Designing a minibinder against a Thermanaeromonas gamma-glutamylcyclotransferase family protein

This site on a gamma-glutamylcyclotransferase family protein from Thermanaeromonas poses a mixed chemical problem. Made largely of loops, it sets aromatic and aliphatic side chains among several arginines and a few acids, so a binder has to cover oily surface without stranding charges. All structures and changes in binding described here are a computational model's predictions, not experimental observations.

Target sequence: MPENLFVYGSLLRGRRNHWLLEQARFLGEAMAYEVGLYAVTPYFPGAIPEKGKVVRGELYEVSLELLLCIDKLEDNGKLYRRRLWPVVLAETGEKMTAWLYFWLRPVHRETAIPWEEQPWKPRPRRKSHILSKNVPKEEK

Starting binder, a helical protein of 77 residues: MSELFKAIEELAKKQNFLKFLFKAFFEKLDNGEVNNPEDVKYFIDEYKDDMDDDEAEDFLEIFADYLEDFLFEEELQ

Binder helix 1 starts against target W19 and L73, helix 2 crosses target F44, L79 and W103, and helix 4 runs from target R125 and R126 past Y43 to H108. Each candidate is made from the running best and compared with it. Replacements always refer to the binder.

Candidate 1. F22M, D58R and D69N together rank lower. The candidate cannot be placed reliably on the target, so only the old contacts are known. In helix 2, F22 lies against target T41, F44, L79 and W103. In helix 4, D58 hydrogen-bonds to target Y43 and pairs with R126, while D69 hydrogen-bonds to H108. An arginine facing R126 could be repelled, but the three effects cannot be separated.

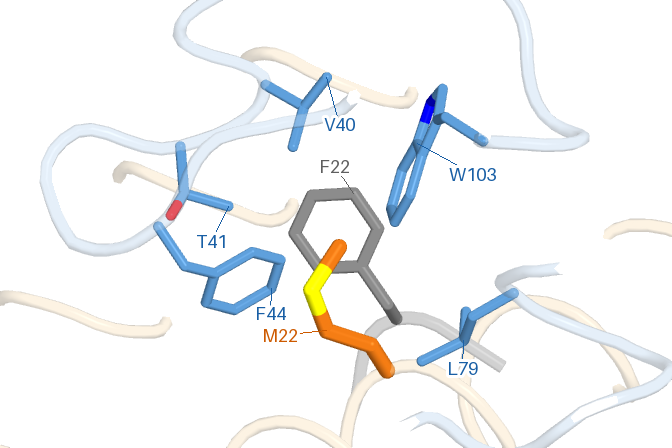
F22M beside target T41, F44, L79 and W103, with the old side chain gray, the new one orange and target residues blue. Dashes in these pictures mark polar contacts in a single prediction; the text counts only contacts that most of the models share.

Candidate 2. F22L alone is computed to be unfavorable, and its binding geometry is uncertain. Leucine is still hydrophobic, but being shorter and branched, it may not span the patch from target T41 to W103 as phenylalanine does.

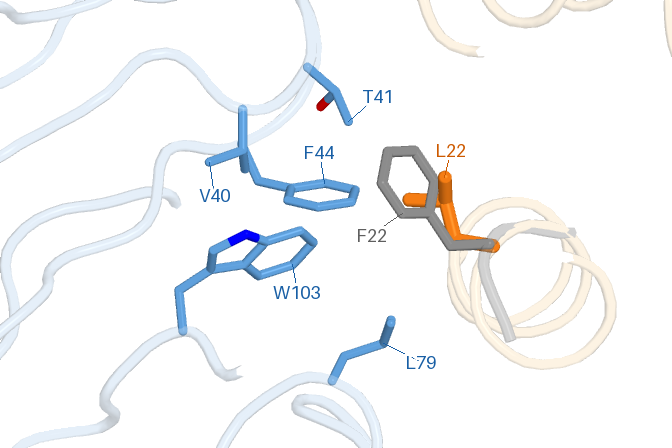
F22L with target V40, T41, F44, L79 and W103.

Candidate 3. With L11Y, A12L and F26Y, predicted affinity is lower. In helix 1, L11 rests on target W19 and A12 just grazes L73, while F26 in helix 2 leans on target R105. All three side chains grow, so crowding is possible, though there is no dependable model of the complex to show it.

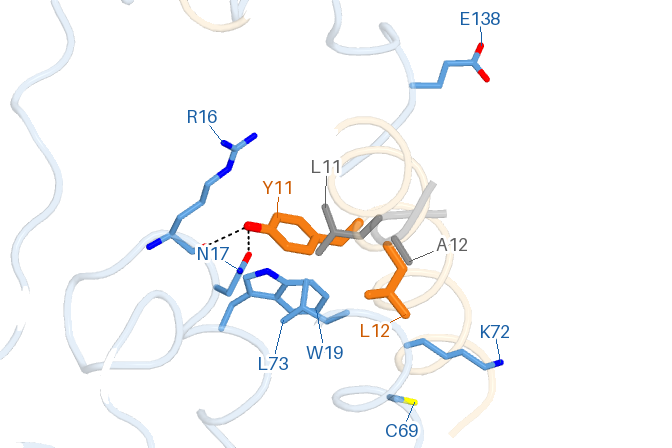
L11Y and A12L near target N17, W19, C69 and L73.

Candidate 4. L11M, F22L and E55Q rank far lower, with no settled placement. F22L is already unfavorable alone. The larger drop suggests an added cost from changing L11, which meets target W19, or E55 in helix 4, which lies against target Y43 and shares a backbone hydrogen bond with it.

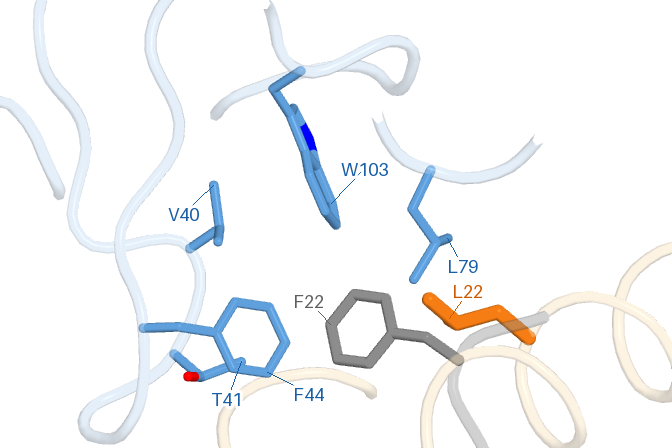
F22L, laid onto the earlier design's pose, near target T41, F44, L79 and W103.

Candidate 5. L18R leaves predicted affinity about the same. In helix 2, L18 touches target Y43; arginine reaches F44 as well, but brings its positive charge close to target R16. The binder shifts, with E9 gaining a salt bridge to target K72 and Q15 a hydrogen bond to W19. These gains and the repulsion may cancel, and the replacement is not kept.

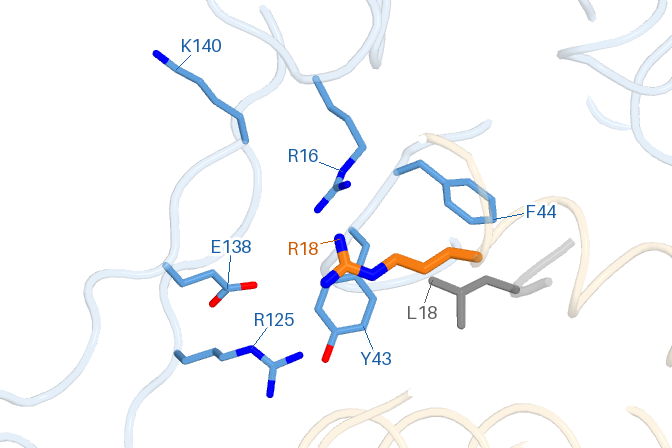
L18R with target R16, Y43 and F44.

Candidate 6. L4K, K19R and D58M make the modelled interaction weaker and leave the docking unresolved. L4 in helix 1 covers part of target W19, and K19 in helix 2 lies along target F44 and L79 while pairing with E74. Arginine keeps that charge in a different shape, and methionine cannot make the polar bonds of D58 to target Y43 and R126. Any of the three could be responsible.

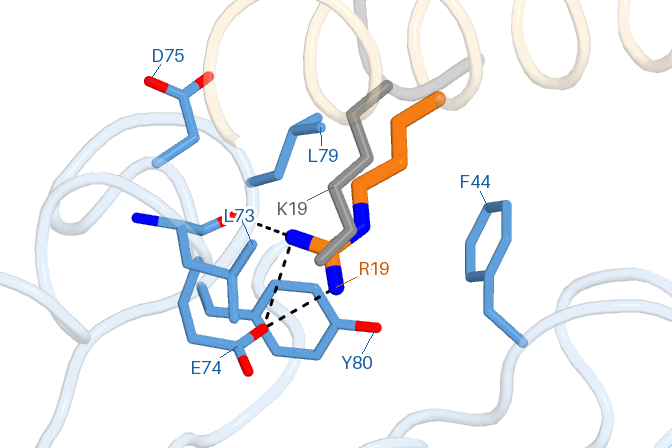
K19R among target F44, E74, D75 and L79.

Candidate 7. D65S ranks level with the running best. In helix 4, D65 sits near the like charge of target E110; serine removes that pairing and hydrogen-bonds to target H108. The apparent improvement may count for little at the edge of the site, where water screens charges. The aspartate stays.

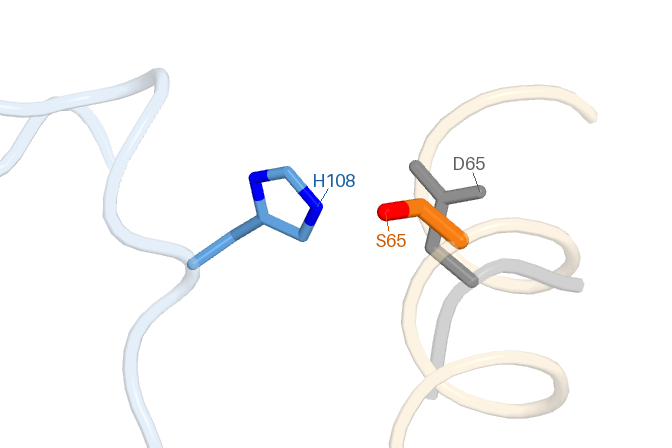
D65S next to target H108.

Candidate 8. Predicted affinity is lower for I62P, which has no trustworthy bound arrangement. I62 meets target T41 from the middle of helix 4. Proline lacks the amide hydrogen that a helix needs, so it probably distorts this segment as well as giving up isoleucine's bulk.

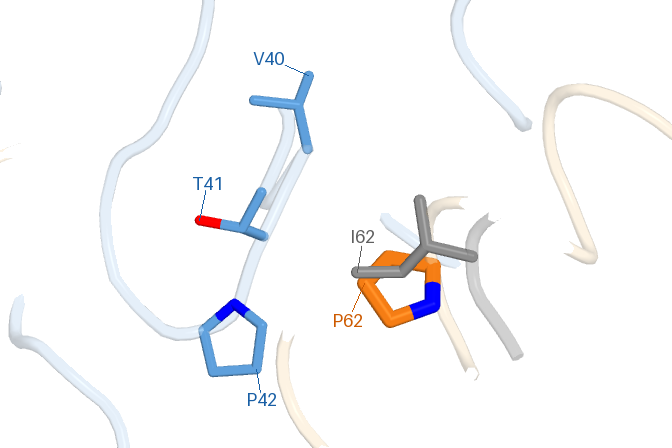
I62P, laid onto the earlier design's pose, near target V40, T41 and P42.

Candidate 9. F22Y is computed to be unfavorable, again without a clear placement. The only addition is a hydroxyl, which may be too bulky or too polar for the space among target T41, F44, L79 and W103. The starting design remains the running best.

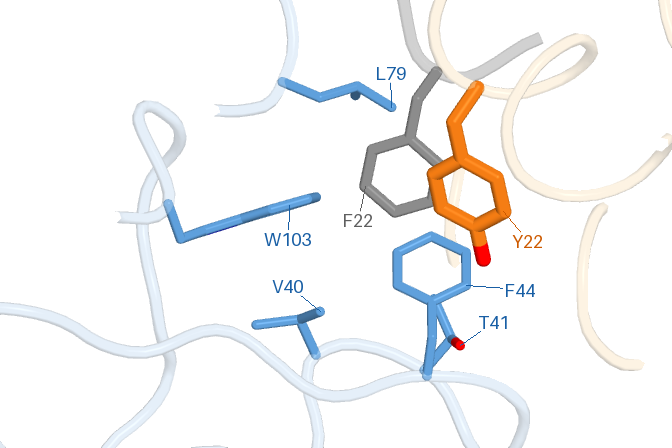
F22Y with target T41, F44, L79 and W103.

Candidate 10. With E55I the modelled interaction gets much weaker, and the binder's position becomes uncertain. E55 lies against target Y43. Isoleucine removes a negative charge near an arginine-rich loop and branches close to the backbone, where it could crowd the tyrosine. E55Q also loses the charge and belongs to a much weaker predicted binder, though not on its own.

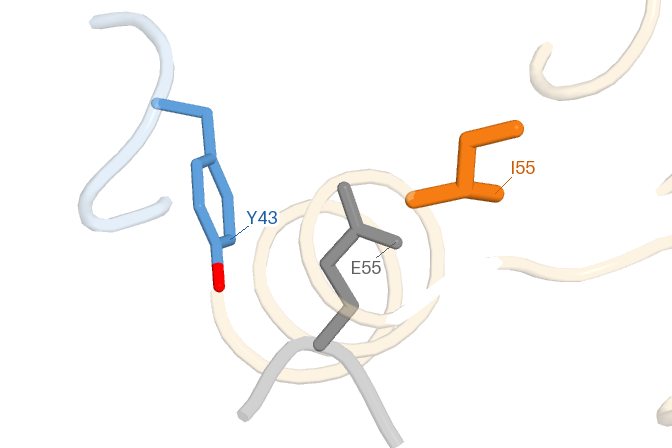
E55I, laid onto the earlier design's pose, beside target Y43.

Candidate 11. D53E ranks higher and becomes the running best. Neither residue makes a lasting contact with the target from this spot at the start of helix 4. The binder shifts: F26 gains target L79, I8 leaves target W19 and L20, and the backbone hydrogen bond between E55 and target Y43 goes. These contacts do not clearly explain the gain, though glutamate generally suits a helix better than aspartate.

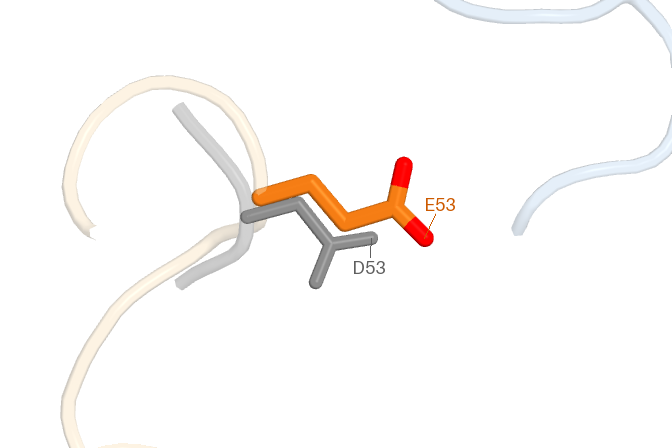
D53E, with no target residue close enough to be drawn.

Candidate 12. F22M, now alone and with E53 in place, makes the modelled interaction stronger and is carried forward. Methionine touches the same target residues as phenylalanine, T41, F44, L79 and W103, and binder F5 gains a contact with target K72. A flexible, unbranched, nonpolar chain may adapt to this patch better than leucine or either ring. The outcome of candidate 1 could therefore reflect its other replacements or the earlier background.

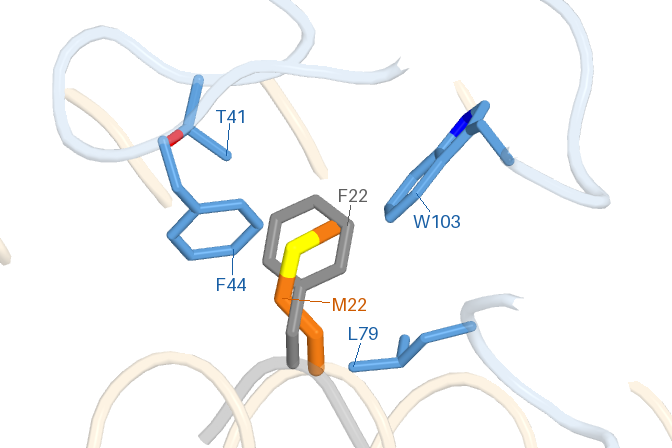
F22M against target T41, F44, L79 and W103.

Candidate 13. N16D with L18H is computed to be favorable, and both are kept. In the loop before helix 2, D16 preserves the asparagine's hydrogen bond to target N17, adds a salt bridge to R16 and touches L73. H18 extends leucine's contact from target Y43 to F44 and hydrogen-bonds to R16, where arginine offered a like charge. Engaging R16 plausibly outweighs the contacts lost by F5 with target C69 and K72 and by F59 with T41, but neither replacement is tested alone.

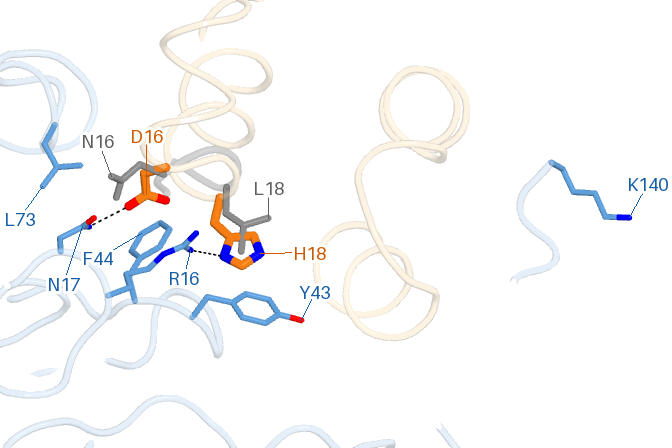
L18H and N16D near target R16, N17, Y43, F44 and L73.

Candidate 14. For D16M, E53D and F59M, predicted affinity is far lower. M16 still touches target N17 and L73 but forms neither the salt bridge to R16 nor the hydrogen bond to N17. D53 loses a salt bridge to target K127 that E53 makes in the running best. In helix 4, M59 keeps target Y43 and adds T41. The hydrogen bonds from H18 to target R16 and from K19 to S10 also disappear, so the combined loss of polar contacts is a likely cause.

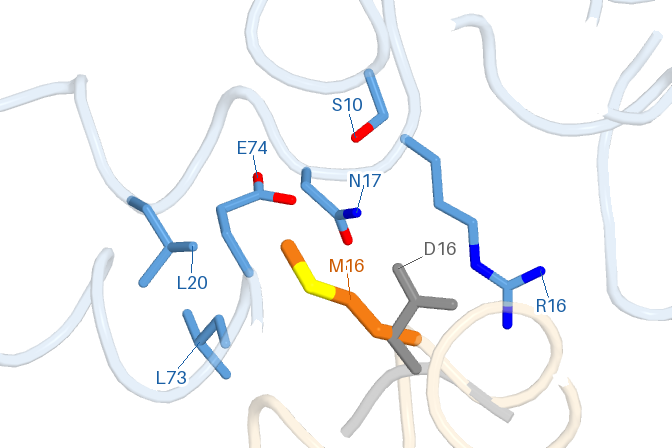
D16M among target S10, R16, N17 and L73.

Candidate 15. Y66E ranks lower. From helix 4, Y66 lies against target R105 and P106 and hydrogen-bonds to W103 and the P106 backbone, whereas glutamate only brushes P106. The ring and its hydroxyl seem to be worth more here than a negative charge near R105.

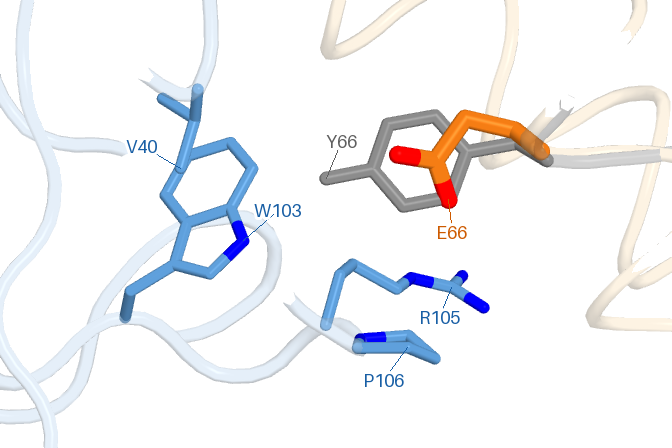
Y66E beside target W103, R105 and P106.

Candidate 16. K19N and D54T make the modelled interaction much weaker. K19 pairs with target E74, hydrogen-bonds to S10 and lies along F44 and L79; the shorter, neutral asparagine keeps only L79 and bonds to the L73 backbone. In helix 4, T54 gives up the aspartate's salt bridge to target R126 and scarcely reaches Y43 and R123. The binder shifts, also separating D16 from target R16 and D52 from R125. Renewed helix 1 contacts with target L20 and C69 apparently cannot offset the lost ion pairs.

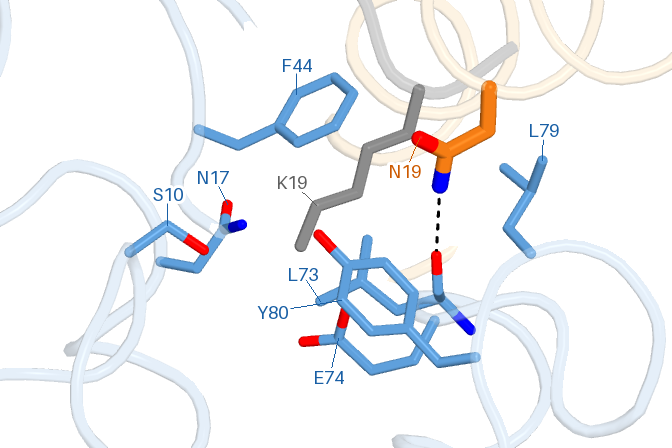
K19N with target S10, F44, L73, E74 and L79.

Candidate 17. D54S by itself is computed to be unfavorable. Serine loses the salt bridge to target R126 and makes only a glancing contact with Y43. Among other changes, D58 parts from target R126 and K19 from S10. Together with the threonine result, this suggests that position 54 needs a negative charge.

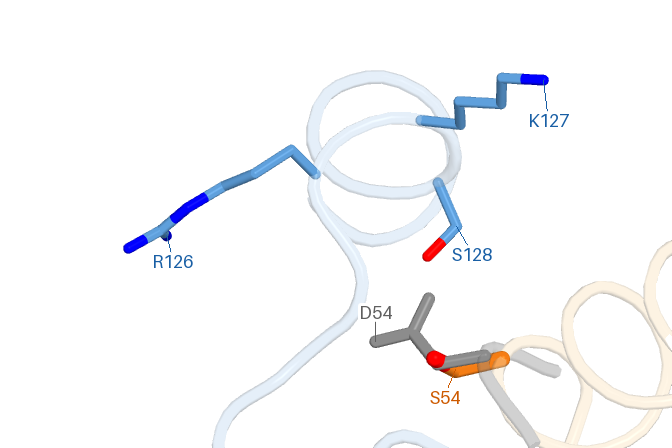
D54S near target R126, K127 and S128.

Candidate 18. With I8Q, F43L and D54E, predicted affinity is higher, and all three are kept. Binder positions 8 in helix 1 and 43 in helix 3 have no persistent target contact before or after. Where D54 pairs only with target R126, the longer E54 forms salt bridges with R123, R125 and R126 and hydrogen-bonds to the R126 backbone. D58 loses its link to target R126, and Q15 leaves W19. The reach of E54 is the most visible explanation, though the other two replacements may contribute.

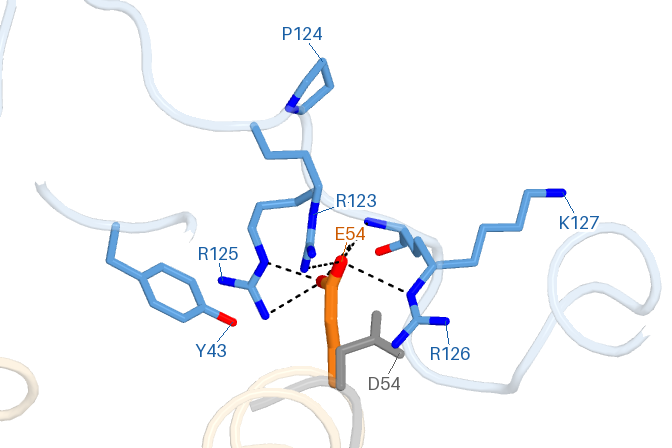
D54E among target Y43, R123, R125 and R126.

Candidate 18 is the overall best. It carries I8Q, N16D, L18H, F22M, F43L, D53E and D54E, ranks far higher than the starting design, and has a confidently predicted interface.

Final binder: MSELFKAQEELAKKQDFHKFLMKAFFEKLDNGEVNNPEDVKYLIDEYKDDMDEEEAEDFLEIFADYLEDFLFEEELQ

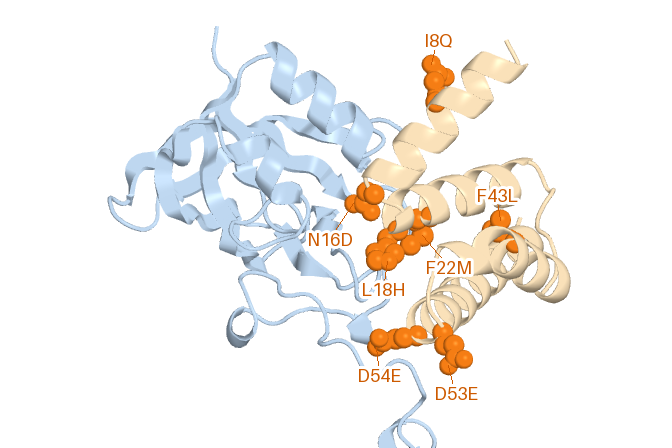
The whole final complex, with the target pale blue, the binder pale orange and side chains that differ from the start as orange spheres.

The predictions favor a nonpolar center bordered by matched charges, carried mainly by helices 2 and 4 and their preceding loops. Over target F44, L79 and W103, binder position 22 does best with flexible methionine, with F26 alongside. K19 supplies both a hydrocarbon chain for target F44 and a charge for E74. Target R16 appears to suit an acid at binder position 16 and a hydrogen-bonding ring at 18.

Along helix 4, the predictions favor keeping E55 and D58 against target Y43, I62 against T41, and the ring and hydroxyl of Y66 by W103 and P106. The loop holding target R123, R125 and R126 is met by binder D52, E54, E57 and D58, with glutamate at 54 reaching all three arginines. Glutamate is also preferred at 53, for less clear reasons, while most helix 1 contacts are absent from the final design.

The replacements to avoid, on these predictions, are leucine or tyrosine at 22, small neutral residues at 54, isoleucine at 55, proline at 62 and glutamate at 66. Removing the charges at 16, 19 or 58 also looks costly, although that evidence comes only from combined replacements.